Biochemist: The target is an ESX-1 secretion-associated protein from Rhodococcus, possibly just one domain of it. Its sequence is: MNLNVDPEALEGFARRTDELSAQCVQAADHVEQWLTLDASDVGVIFQLVLSQVNDMRDVLVENCDSLRRLTEGSAQSLADAASSYREQEAANAARLAAVMARLS

The starting design is a 67-residue minibinder: MSEETIRESRELAEQNREAALKALRRLEEIRSDPSIGADPEEIERIQERIRVLYGIFQDKVDAIPSA

The two are predicted to dock like this:
């Protein structure tokens, strides 16, 4: 069952969603850079601070990767749907062309 | 078609919000306690990094294309 879907709109959404997936990789790198502490940064009482920061850093990094996977999968599904609609339109056009050729 | 992706992405944002708020609260307890002796300016810099990074993640969730 076809929806009345514009393949160009699907391709645009797929491209923008794929760009978002790439930005999620950059966001995960940013979290690692900003929240990875070393001993020279924090001094003697570091263990109390490190526990709070590491737990939160781990949640953020994991969720950035989860968002990357979700958006990458959605982009692929949108691209596949666009290709399927274009193939159906091409098949319909070919059937019409064949009918028109018989009438000439 | 992307409705499930949007819902799951919002759940990830809520997880990040809860984790960030917990960390900010515990860091504030450390910053405010003179018996611990943590450098309050360094703790606040870490808290600000957390706020910025949470905001970046929320911006990515908000940027997901919707119908």

Where does it sit?

Structural biologist: On a largely hydrophobic helical surface and the loop running from target T36 to F46. The binder's first helix lies along target L70, N63 and M56, and its second along W34, L35 and L20. All structures and binding effects here come from prediction, not laboratory measurement.

Biochemist: Does the binder bind better with L53->K?

Structural biologist: No, it is predicted to bind far worse. Binder L53, in the second helix, rests against target H30, V31, W34 and L35. With lysine, no reliable pose emerges, probably because burying a charge in that greasy patch is costly. The starting design remains the incumbent, our best so far.

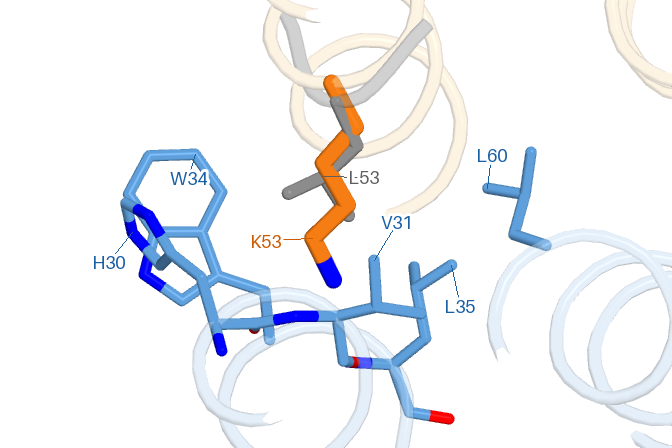
L53->K overlaid on the earlier pose near target H30, V31, W34 and L35, with the old side chain gray, the new one orange and target residues blue. Dashes in these pictures mark polar contacts in a single prediction; only those that persist from model to model count as bonds in the text.

Biochemist: Is L53->S an upgrade or a downgrade?

Structural biologist: A predicted upgrade, and the new incumbent. Serine keeps target V31 and L35 while releasing H30 and W34. Binder I56 now reaches target A27, binder A20 meets target M56, and binder R49 gains a hydrogen bond to the target's T36 backbone. Some packing is lost elsewhere, but the smaller side chain may let the helices settle more comfortably.

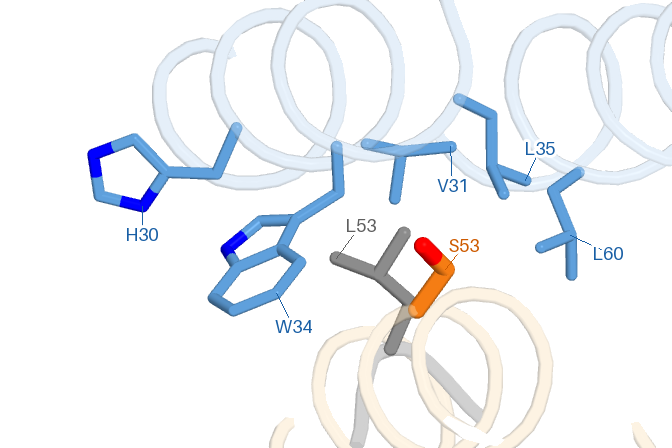
L53->S beside target H30, V31, W34 and L35.

Biochemist: Is T5->V predicted to strengthen or weaken binding?

Structural biologist: Neither; predicted binding stays about the same. Early in the first helix, threonine leans on target L70, whereas the similarly sized valine only grazes L70 and S74. This edge contact seems to matter little, and the incumbent stays.

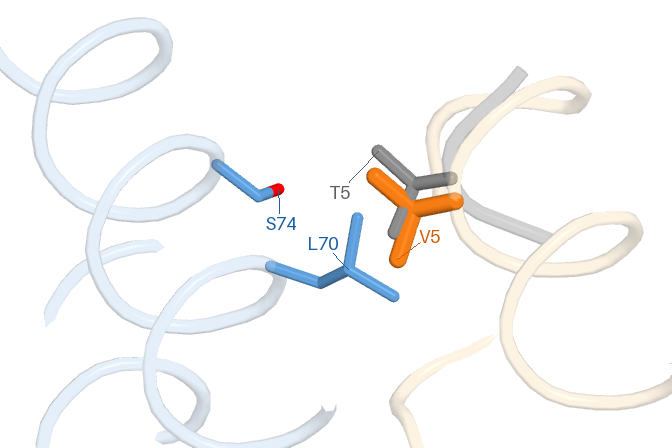
T5->V near target L70 and S74.

Biochemist: Should I prioritize S9->Y + A20->I + S53->W?

Structural biologist: No, deprioritize it; predicted binding falls steeply, with no dependable pose. In the incumbent, S9 skims target L67 and L70, A20 touches target M56, and S53 sits against target V31 and L35. Each small residue becomes bulky, so crowding is plausible, though this candidate cannot show where.

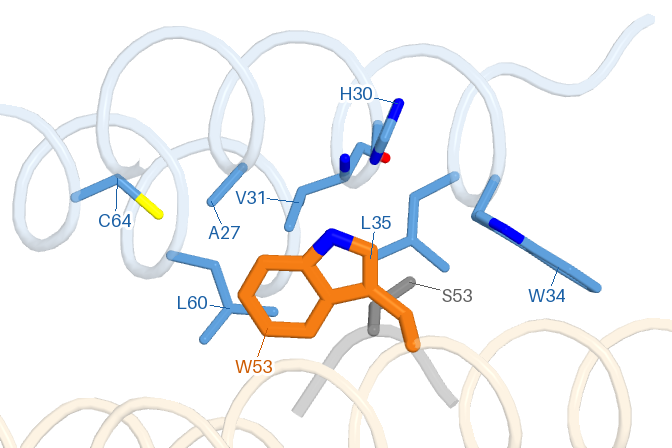
S53->W overlaid on the earlier pose, among target V31, W34, L35 and L60.

Biochemist: Is R26->M + R49->Q + Y54->W a worse binder than the incumbent?

Structural biologist: Yes, far worse in the prediction, and its placement is uncertain. Binder R26 normally lies against target Q52, and binder Y54 brushes target M56 and L60. Binder R49 packs against target W34, hydrogen-bonds to the W34 and T36 backbone, and forms a salt bridge with D41. Glutamine lacks arginine's reach and charge, but the other changes could also be responsible.

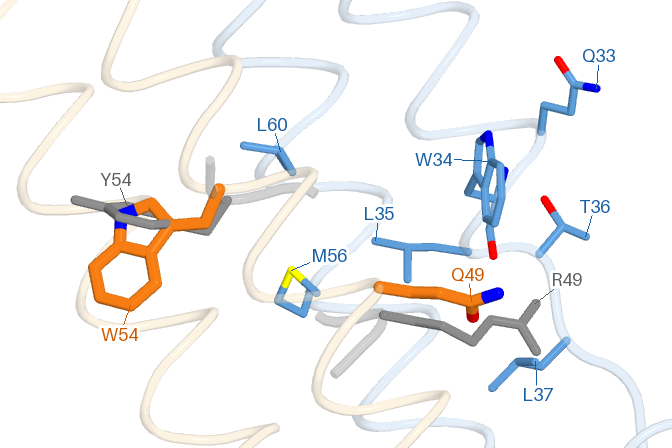
R49->Q and Y54->W with target W34, T36, M56 and L60.

Biochemist: Does K60->I improve binding?

Structural biologist: No, predicted binding is much worse. Late in the second helix, lysine lays its hydrocarbon stem along target L20, Q23, C24 and A27 and hydrogen-bonds to Q23. Isoleucine keeps most of that packing but loses A27 and the hydrogen bond. The position appears to need length and a polar tip.

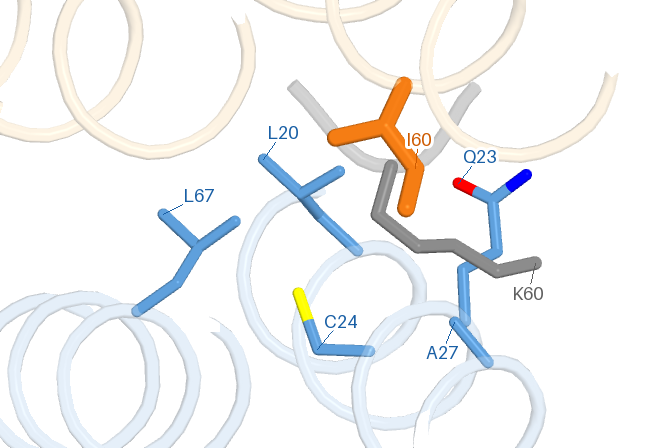
K60->I beside target L20, Q23, C24 and A27.

Biochemist: Is E42->T a step up or down?

Structural biologist: Neither; a sideways move in the model. At the start of the second helix, glutamate hardly reaches target V42 and G43, while threonine packs against that valine. Meanwhile binder R49 loses its hydrogen bonds to the target backbone. Gain and loss may cancel, and the incumbent is unchanged.

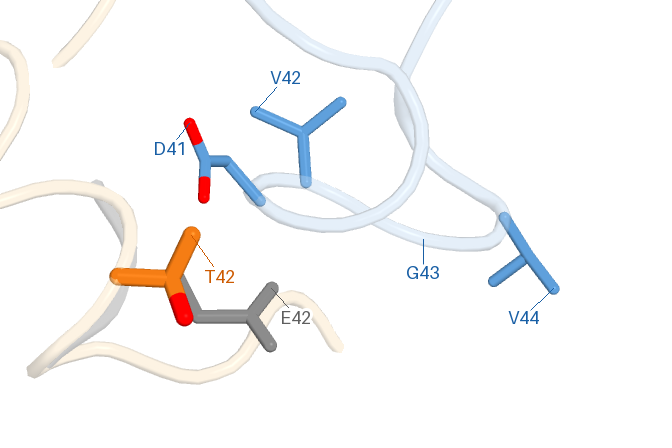
E42->T near target D41, V42 and G43.

Biochemist: Does S9->Y alone strengthen or weaken binding?

Structural biologist: It is predicted to weaken it sharply. Serine only skims target L67 and L70, whereas tyrosine packs against both, reaches T71 and hydrogen-bonds to S74. Binder R49 loses its bond to target T36, but the contacts don't explain so large a fall. More contact need not mean a better design.

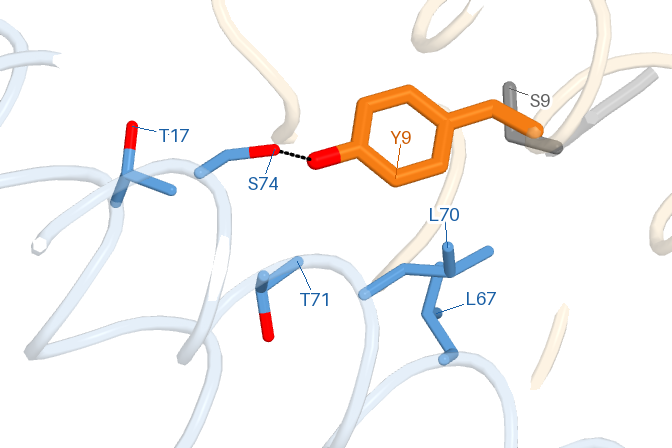
S9->Y with target L67, L70, T71 and S74.

Biochemist: Should I prioritize T5->V + A23->P + E42->T?

Structural biologist: Yes; predicted binding rises, and this becomes the incumbent. Binder V5 again only grazes the target, while binder T42 packs against the target's loop at V42 and F46. In the first helix, A23 touches target M56, but proline meets Q52 instead, and binder A19 picks up M56. Proline often bends a helix, which might adjust the fit. The other two changes are neutral singly, but proline is not tested alone, so the credit belongs to the combination.

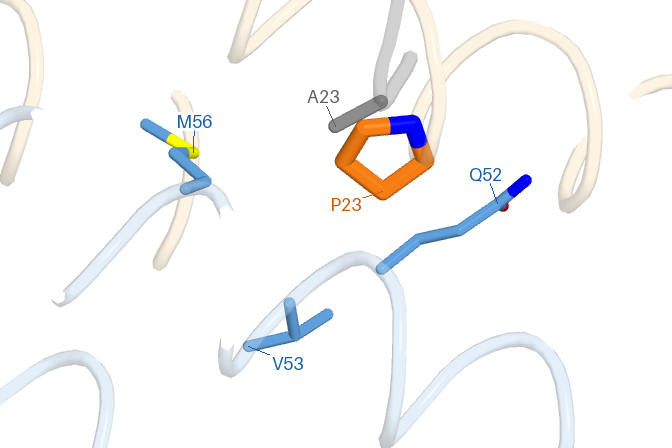
A23->P near target Q52, V53 and M56.

Biochemist: Is the binder worse after I56->K?

Structural biologist: Yes, it is expected to bind far worse. Binder I56, in the second helix, covers target A27, H30 and V31. Lysine retains only H30, and neighboring binder F57 loses target N63 and L67. A charged, flexible chain is probably a poor replacement for compact hydrophobic packing here.

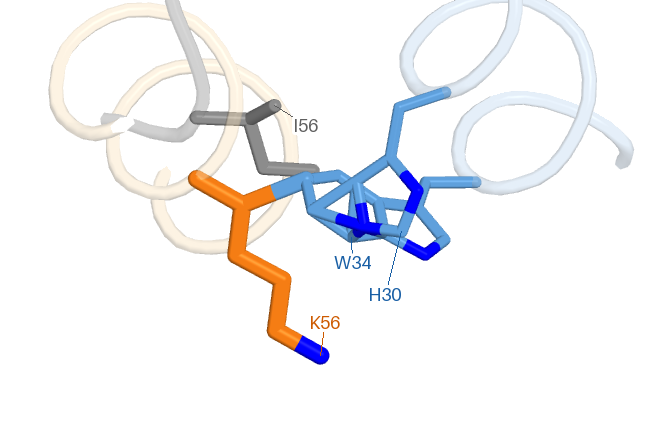
I56->K near target H30 and W34, with the old binder overlaid on the new pose.

Biochemist: Does R49->I + V52->A + I56->V bind better?

Structural biologist: No, the model has it binding worse. Binder I49 still touches target W34 but loses arginine's backbone hydrogen bond and its contact with L37. Binder A52 no longer holds W34, and binder V56 slips off target A27, H30 and V31. Shortening all three probably leaves this face of the second helix underpacked.

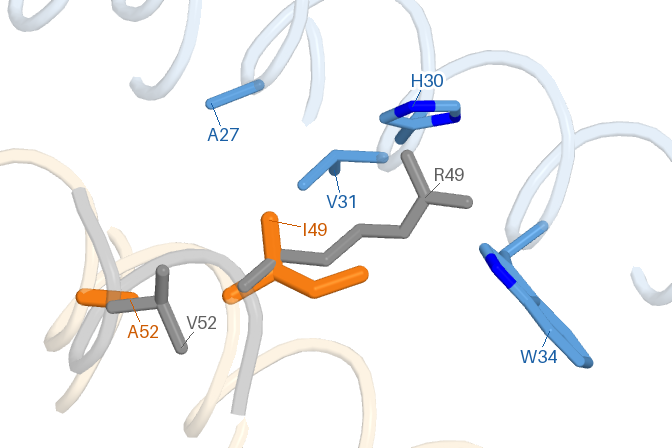
R49->I and V52->A near target H30, V31 and W34, with the old binder overlaid on the new pose.

Biochemist: Is S9->F + A19->D + L27->F an upgrade or a downgrade?

Structural biologist: A large predicted downgrade. Along the first helix, F9 presses on target S66, L67 and L70, where serine hardly touches. D19 loses alanine's packing on target M56 and V59, and F27 keeps target V49 but trades F46 for V53. Binder Q15 also loses its hydrogen bond to target N63. The ring at position 9 echoes the tyrosine result, but a charge facing hydrophobic residues is suspect too.

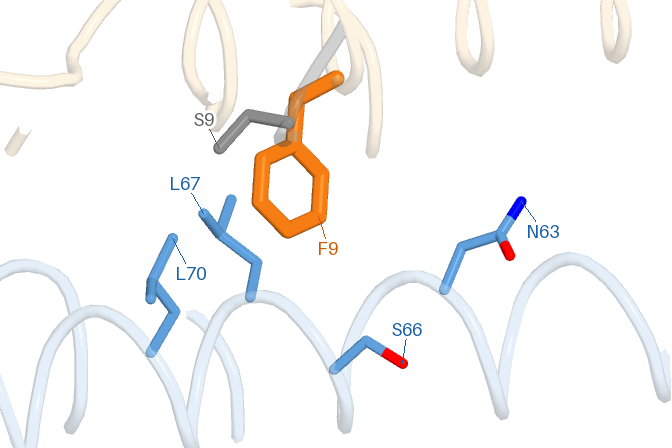
S9->F beside target S66, L67 and L70.

Biochemist: Would A20->N + I43->V + R49->G strengthen or weaken binding?

Structural biologist: It is predicted to weaken it. Binder N20 keeps alanine's contact with target M56, but V43 loses isoleucine's hold on target F46. G49 gives up arginine's hydrogen bond and packing, merely brushing target W34 and L35. Glycine also tends to destabilize helices, though the causes cannot be separated.

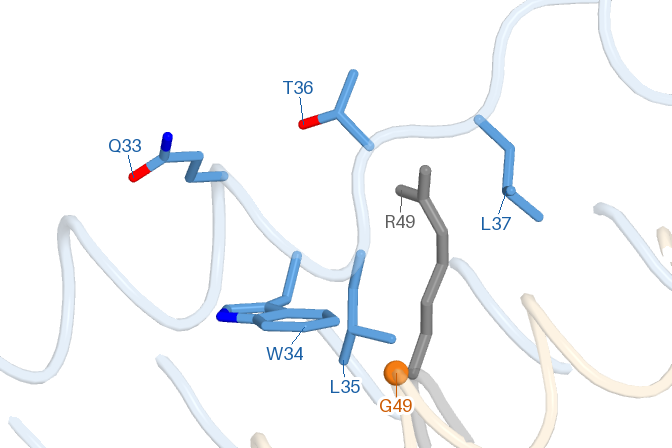
R49->G near target W34, L35, T36 and L37.

Biochemist: Should I prioritize L27->K?

Structural biologist: No particular reason; predicted binding is essentially unchanged, so the incumbent stays. Leucine packs against target F46 and V49, while lysine only brushes V49, and binder K22 picks up target Q52. Perhaps this position is exposed enough for the charge to reach water.

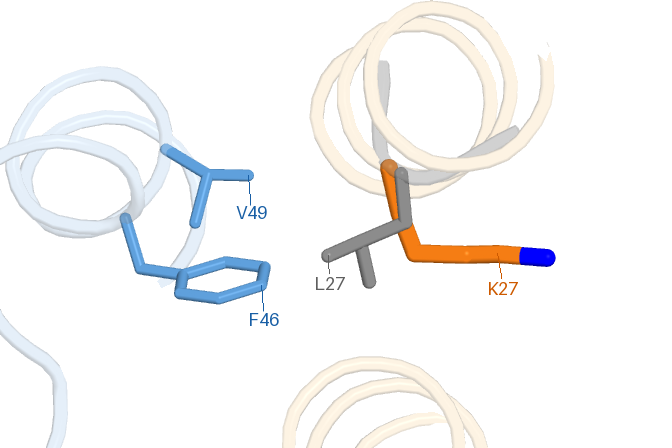
L27->K beside target F46 and V49.

Biochemist: Is M1->E + S53->T + I64->M worse than the incumbent?

Structural biologist: Yes, predicted binding is far worse. Binder residue 1 grazes target S74 either way. Binder T53 touches target A27 rather than L35, and in the binder's tail, M64 leaves target L20 and only skims L67. Binder R49 loses its hydrogen bond to target W34, and binder V52 loses its packing there. Threonine's branch might displace the helix, but the tail change could matter as much.

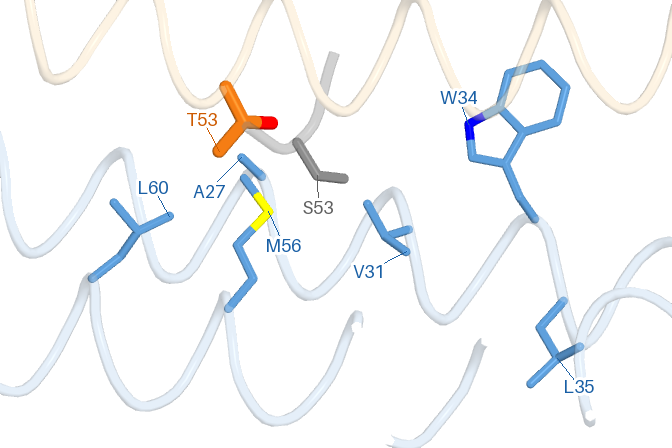
S53->T among target A27, V31, W34 and L35.

Biochemist: Does A20->Q + P23->M + K60->I bind better?

Structural biologist: No, it is predicted to bind much worse. Binder position 20 shifts from target M56 to L60. Binder M23 adds target V53 and M56 to proline's Q52 contact, while binder A19 loses target M56 and V59. Binder I60 again lacks the hydrogen bond to target Q23. That change is damaging alone in the earlier incumbent, so it may account for much of this.

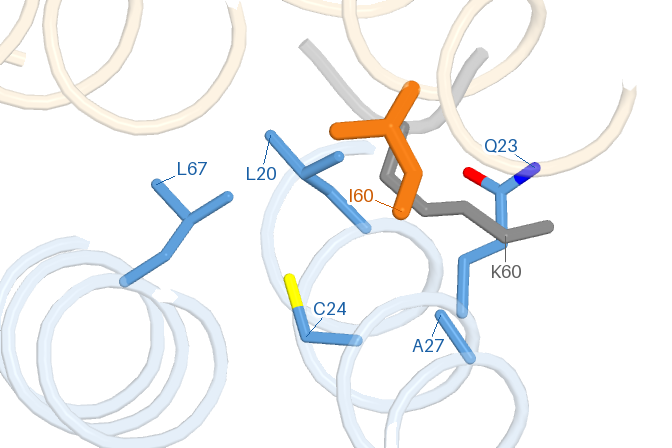
K60->I with target L20, Q23, C24 and A27.

Biochemist: Which design comes out best overall?

Structural biologist: The one carrying L53->S and then T5->V + A23->P + E42->T. It is predicted to bind far better than the start, with a confidently modelled interface. Its sequence is: MSEEVIRESRELAEQNREAALKPLRRLEEIRSDPSIGADPETIERIQERIRVSYGIFQDKVDAIPSA

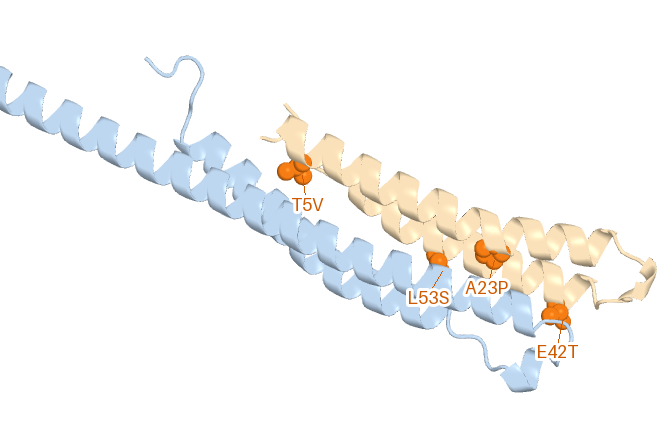
The final complex, with the target pale blue, the binder pale orange and side chains that differ from the start as orange spheres.

Biochemist: So what does this target want from a binder?

Structural biologist: The predictions favor close-fitting hydrophobic packing with well-placed polar groups. On the second helix, the clearest preferences are a small serine at 53 beside target L35, hydrophobic I56 over target A27, H30 and V31, and long K60 bonding to target Q23. Binder R49 and V52 against target W34 also look worth keeping, although they are only altered in combinations. Binder F57, never varied, supplies aromatic packing against target C64 and L67.

On the first helix, the best model places L12 against target L67, polar Q15 and N16 at target N63, and small alanines at 19 and 20 against target M56. Binder P23 and T42 are favored as part of a combination with V5, while positions 5 and 27 tolerate the single substitutions tried. The predictions argue against aromatic bulk at binder position 9, lysine at 53 or 56, isoleucine at 60, and trimming the side chains at 49, 52 and 56 together.